# Mutating a minibinder against a DUF86 domain-containing protein

The target is a DUF86 domain-containing protein from Pseudomonadota.

Target sequence: MHESVIPVYAEFGGALHTAQRLEFGLTLLLAFAVKYDEAKIGKSAVERLSTNDAERTLGELWHAVKKSEYVTNAEQKKIRKAIKERNILVHSYLIDKGELLLTREGRAEMLADIRRVQDLLRKADEIVESLVDRYLVENDADLEEITKQLDSLWIEDGGIAGESG

Starting binder: KKSLKAIVSDLVEVIYEIQKKRAIKEIKNDSDDEDFDDEKYEEEIEELEEQLKQLYLQIYRYLALVRRGGR

Every structure and binding outcome here is a computational prediction, not the result of an experiment.

## Step 1: S9G/L57V

Compared with the starting design, S9G/L57V is predicted to bind better. Neither original residue has a steady contact with the target. Now G9, in the binder's first helix, grazes target L49 and S50, while V57, in the second, brushes target L150. Binder Y16 also settles against target G42 and K43. Smaller side chains may let the helices seat differently, though neither mutation can be credited alone. Both carry forward.

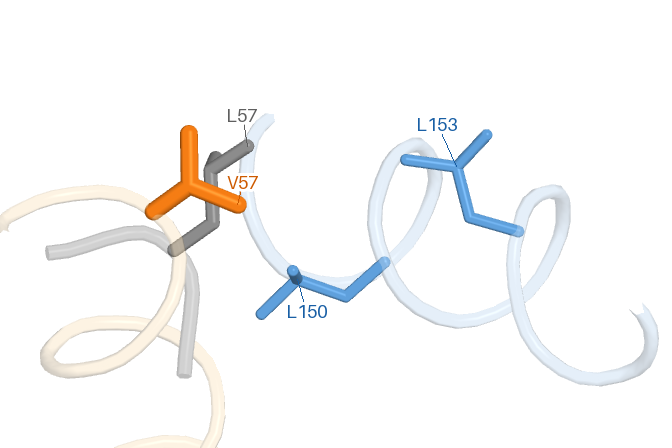
L57V near target L150 and L153, with the old side chain in gray, the new one in orange and target residues in blue. In every panel, a dashed line is a polar contact in that particular model; a bond that most other predictions lack is treated as absent in the text.

## Step 2: K1H/V8T

For K1H/V8T, the prediction is weaker binding. No reliable pose emerges, so only the old contacts offer clues. Binder K1 hardly reaches target E163, whereas V8 rests on target T27 and L30. Threonine puts a hydroxyl into that greasy contact, making it the likelier culprit. The pair is dropped.

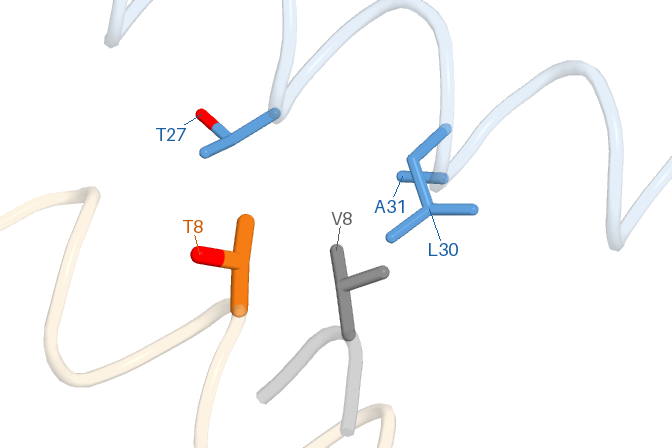
V8T with target T27, L30 and A31.

## Step 3: E13K

E13K probably makes a better binder. The old glutamate lies against target V46. With lysine the pose shifts, and K13 meets target S50 and forms a salt bridge with D53, an acidic loop residue that plausibly prefers a positive neighbor. Binder Y16 trades target G42 and K43 for a hydrogen bond to E47. K13 stays.

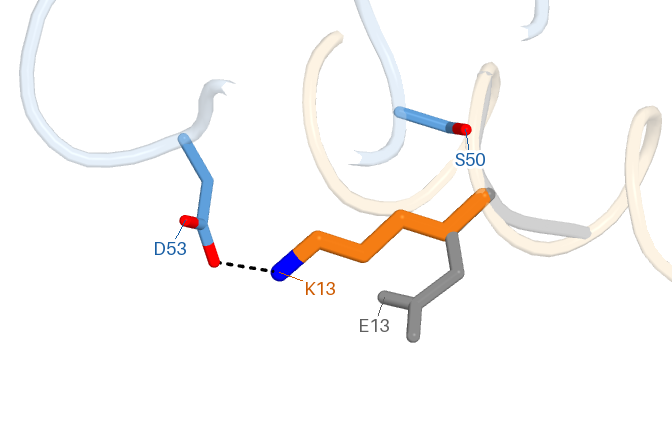
E13K with target S50 and D53, the old binder overlaid on the new pose.

## Step 4: I15V/Y56F/Y60L

With I15V/Y56F/Y60L, the binder is predicted to hold the target more firmly. V15 keeps the contact with target V34. In the second helix, F56 gives up tyrosine's hydrogen bond to the backbone of target A31 and lies against F32, K35 and Y36. Binder L60 retains target F32 and I146 and adds A141.

Removing two hydroxyls may suit this largely nonpolar patch, but the step cannot divide the credit. All three mutations join the best design so far.

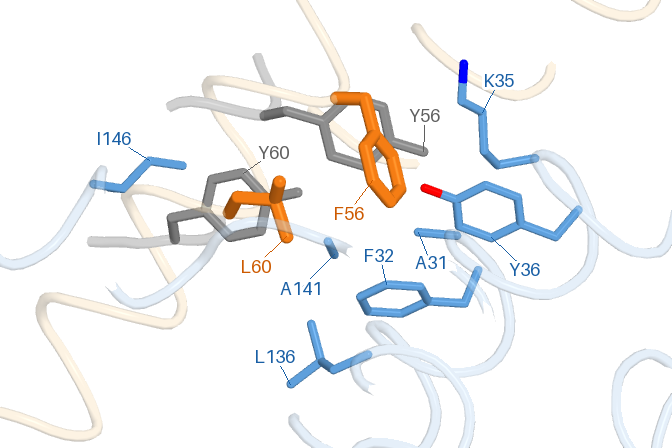
Y60L and Y56F among target A31, F32, K35, Y36, L136, A141 and I146.

## Step 5: K5L/F56I/I59L

K5L/F56I/I59L greatly loosens the predicted grip. The variant has no dependable pose. Leucine cannot make binder K5's salt bridges to target E23 and E55, isoleucine lacks the ring that F56 lays against target F32 and Y36, and I59L reshapes the contact with target A31. Any of these could matter, and none is kept.

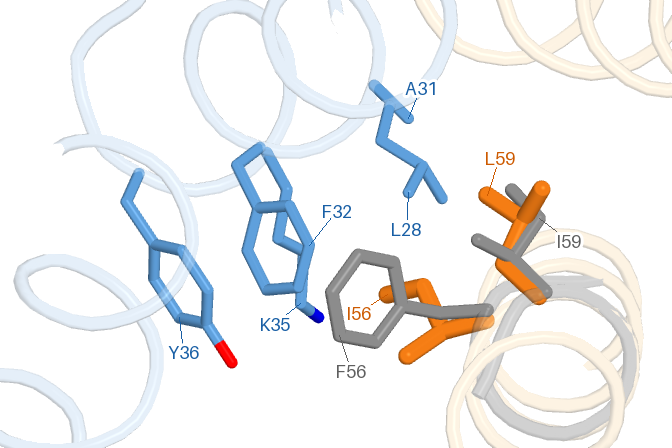
F56I and I59L with target L28, A31, F32, K35 and Y36, the variant overlaid on the earlier pose.

## Step 6: G9W

Against the best design so far, G9W is judged a worse binder in the prediction. Glycine only skims target R56, while tryptophan reaches L30, L49, R56 and L61. However, binder K5 loses its salt bridge to target E55, and binder K13 ends up near the like-charged R56. The bulky ring may win its contacts at its neighbors' expense. G9 remains.

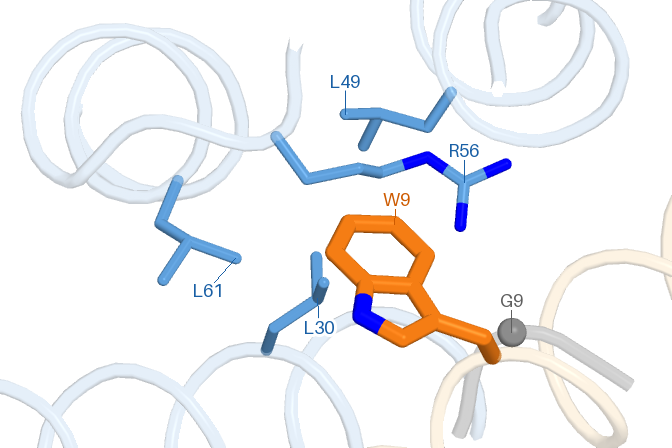
G9W with target L30, L49, R56 and L61.

## Step 7: Q19I

The call on Q19I is much weaker predicted binding. Binder Q19, in the first helix, hydrogen-bonds to target E38 and lies along K43 and V46. The variant cannot be placed with confidence, but isoleucine has no way to make that bond, and a greasy side chain is probably a poor partner for the two charged residues. Glutamine stays.

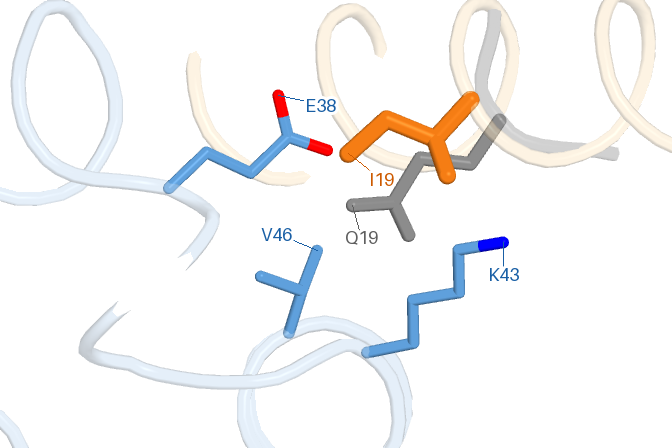
Q19I with target E38, K43 and V46, the variant overlaid on the earlier pose.

## Step 8: L4E/L63N

L4E/L63N is expected to be a far worse binder. Binder L4 covers target F24, T27 and L28, and L63, on the other helix, meets target L28, L136 and L143. No convincing pose is found for the variant. Putting a charge and an amide against this hydrophobic surface is probably costly, though their shares cannot be separated. Both leucines remain.

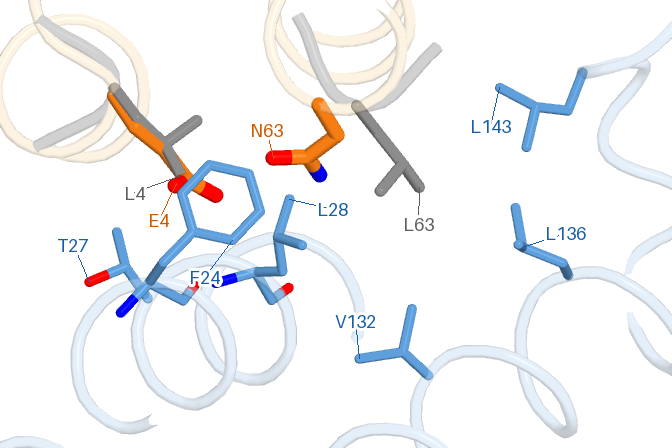
L63N and L4E with target F24, T27, L28, V132, L136 and L143, the variant overlaid on the earlier pose.

## Step 9: Y16Q/Q19Y/L63W

With Y16Q/Q19Y/L63W, the modelled binder holds on much less firmly. The pose shifts. Q16 hydrogen-bonds to the target backbone at V46, E47 and L49 but loses tyrosine's packing on S50. Y19 still bonds to target E38, while W63 keeps target L28 and L136 and loses L143.

The larger rings may push the binder out of its seat, a cost the new hydrogen bonds apparently cannot repay. The set is discarded.

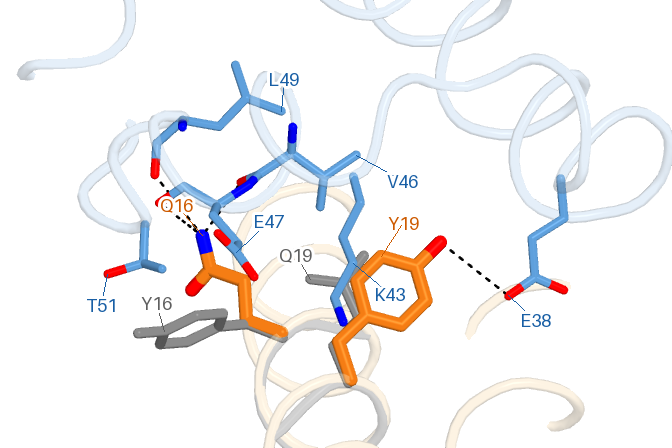
Y16Q and Q19Y with target E38, K43, V46, E47, L49 and T51, the old binder overlaid on the new pose.

## Step 10: V12I

V12I leaves the predicted grip about as it was. Binder V12 sits against target V34, L49 and S50, and isoleucine extends that to L30. Binder V8 loses L30 at the same time, so the extra carbon may simply take over a neighbor's job. New salt bridges from binder R71 to target D125 and E129 bring no evident gain. V12 is retained.

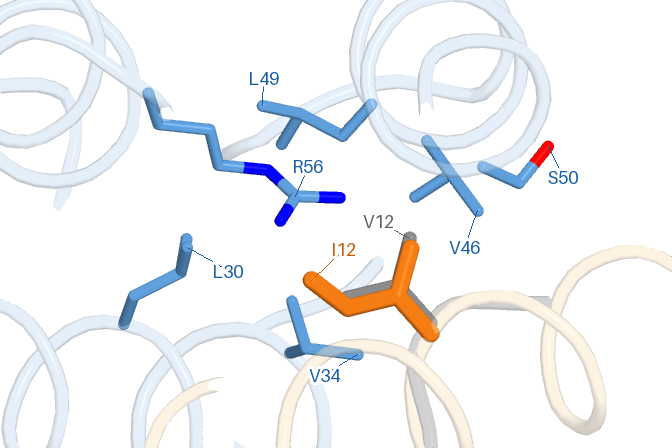
V12I with target L30, V34, V46, L49, S50 and R56.

## Step 11: L11S/L60V

Set against the best design so far, L11S/L60V is predicted to bind far worse. Binder L11 covers target A31, and L60 reaches target F32, A141 and I146. The variant's pose is uncertain, but both replacements are shorter and serine is polar, so gaps in the hydrophobic interface are a reasonable guess. Neither is adopted.

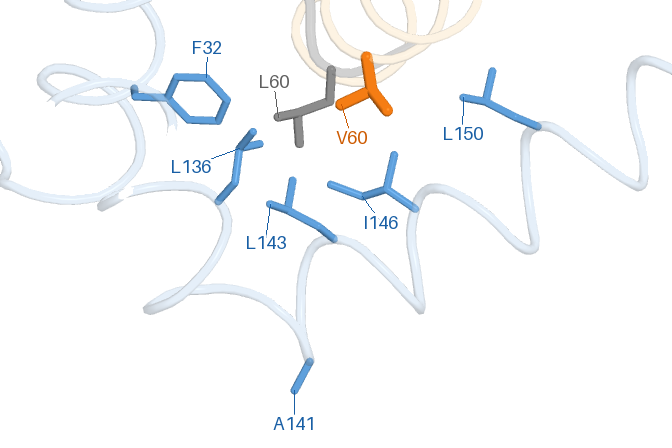
L60V with target F32, L136, A141, L143, I146 and L150.

## Step 12: V66A

For V66A, the computed verdict is better binding. Near the end of the second helix, valine and alanine both touch target F24. Elsewhere, binder V15 gains target E38, F56 gains target A31 and R67 packs against target E129, while K5 loses its bridge to target E55. Alanine favors helices and may let this one settle closer, although the local contact alone does not explain the gain. A66 carries forward.

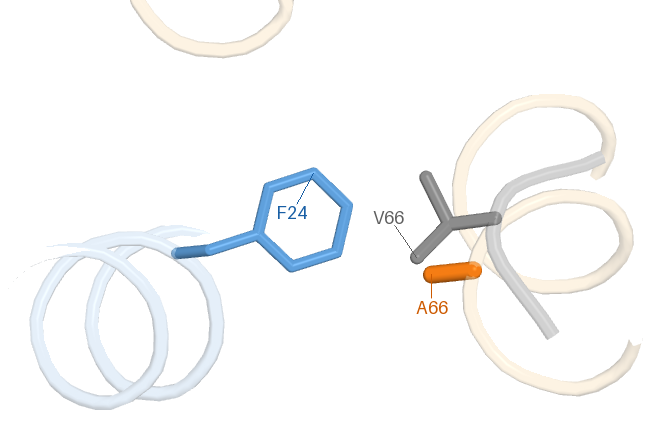
V66A beside target F24, the old binder overlaid on the new pose.

## Step 13: R61M

R61M is probably a neutral change for binding. Binder R61 only brushes target W154, and methionine finds no lasting partner. Some first-helix contacts rearrange without apparent net effect. The position seems too peripheral for this swap to matter, and arginine stays.

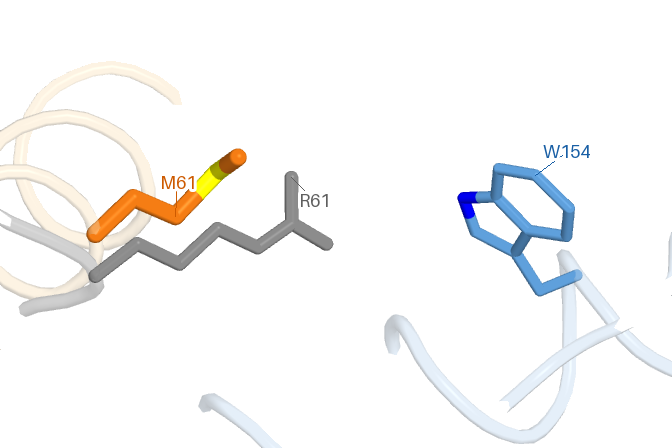
R61M near target W154.

## Step 14: K13H

With K13H, the binder is expected to hold the target less firmly. Lysine packs on target S50 and pairs with D53, whereas the shorter, mostly uncharged histidine just grazes S50. The missing salt bridge is the likely cost, in line with step 3. K13 is kept.

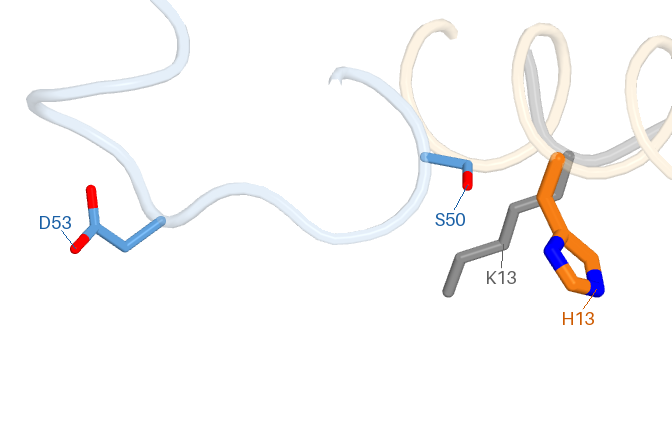
K13H with target S50 and D53.

## Step 15: F56Y

F56Y sharply loosens the modelled grip. Phenylalanine contacts target A31, F32, K35, Y36 and L143. Tyrosine gains a hydrogen bond to Y36 but loses A31 and L143, and binder Q19 and V57 slip off target K43 and L150, respectively.

The starting design accommodates tyrosine here, but in the present interface its hydroxyl seems to disturb the fit. This suggests that Y56F contributes to the gain in step 4. F56 remains.

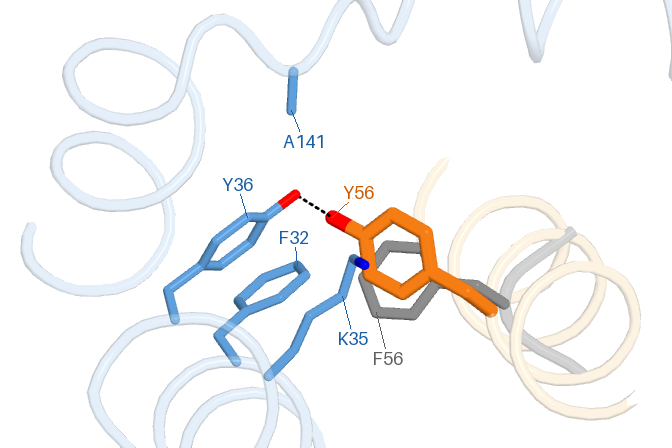
F56Y with target F32, K35, Y36 and A141, the old binder overlaid on the new pose.

## Step 16: R67Y

Next to the best design so far, R67Y comes out far worse in predicted binding. Binder R67, at the end of the second helix, forms salt bridges with target E129 and D133. Tyrosine still touches E129 but offers no positive charge, which probably explains the loss at this acidic patch. Arginine stays.

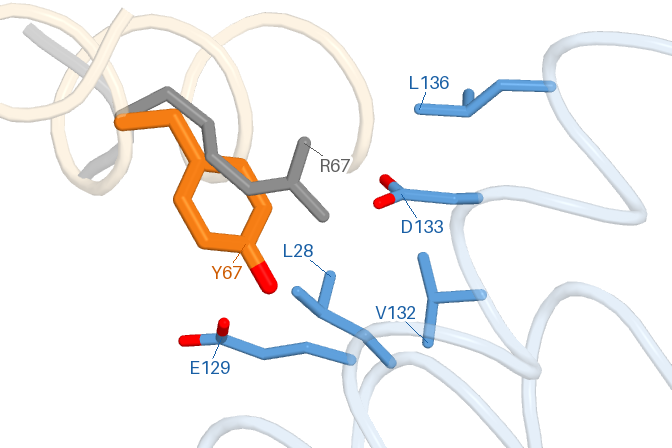
R67Y with target L28, E129, V132, D133 and L136.

## Step 17: L11Y/K13H/Q19N

The prediction for L11Y/K13H/Q19N is no real difference in binding. Y11 meets target V34 in place of A31. H13 loses the bridge to target D53 but hydrogen-bonds to S50, and N19 preserves the bond to target E38 while giving up V46.

Since K13H alone is unfavorable, its companions may compensate, perhaps by helping histidine reach S50. The best design so far is unchanged.

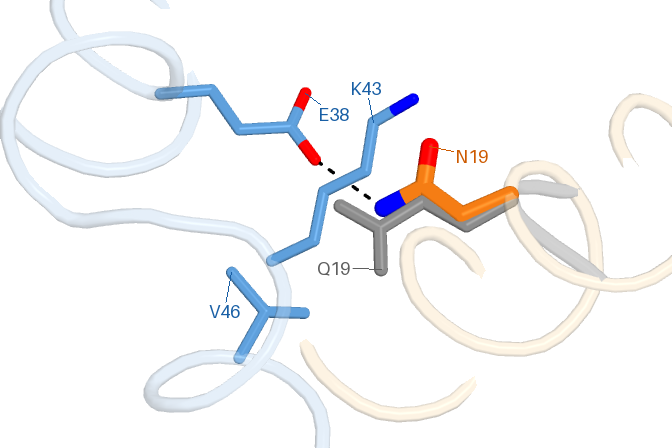
Q19N with target E38, K43 and V46, the old binder overlaid on the new pose.

## Step 18: L63T

L63T greatly weakens the predicted hold. Binder L63 nestles among target L28, F32 and L136, and the threonine variant yields no trustworthy pose. A short, polar side chain probably leaves this hydrophobic pocket underfilled. Asparagine and tryptophan also appear here in much weaker variants, but this step isolates the position. Leucine stays.

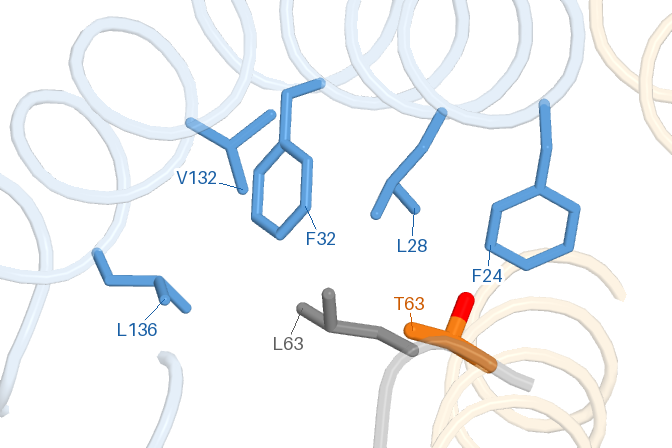
L63T with target F24, L28, F32, V132 and L136.

## What the predictions favor

The best design overall comes from step 12 and carries S9G/E13K/I15V/Y56F/L57V/Y60L/V66A. It is predicted to bind far better than the start, with a confidently modelled interface.

Final binder: KKSLKAIVGDLVKVVYEIQKKRAIKEIKNDSDDEDFDDEKYEEEIEELEEQLKQLFVQILRYLALARRGGR

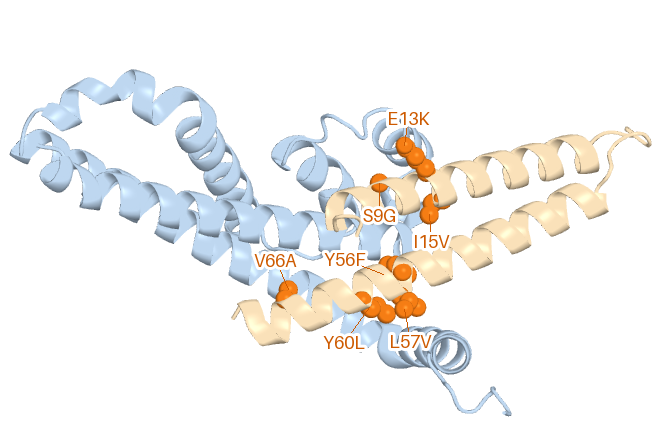
The final complex, with the target in pale blue, the binder in pale orange and side chains that differ from the start as orange spheres.

The predictions favor a closely fitted hydrophobic center. Binder L4, V8, L11, F56, I59, L60 and L63 cover the target helix running from F24 to Y36, with the second binder helix also reaching target L136 and L143. The clearest preferences are phenylalanine at 56 and leucine at 63. Evidence for the others comes from combined mutations, and position 11 can accept tyrosine in at least one combination.

Around that center, the favored side chains complement the target's acids. Binder R67 pairs with target E129 and D133, K13 with target D53, and K5 with target E23. Position 19 appears to need a hydrogen-bond donor for target E38, preferably a modest amide, while Y16 bonds to target E47. Small residues suit binder positions 9 and 66, position 12 takes valine or isoleucine, and position 61 tolerates methionine.

The changes to avoid are those that shorten the central hydrophobic side chains or make them polar, strip the positive charge from 67 or, on its own, from 13, or force a large ring into position 9. In these predictions, a new contact is worth little if it unsettles the fit around it.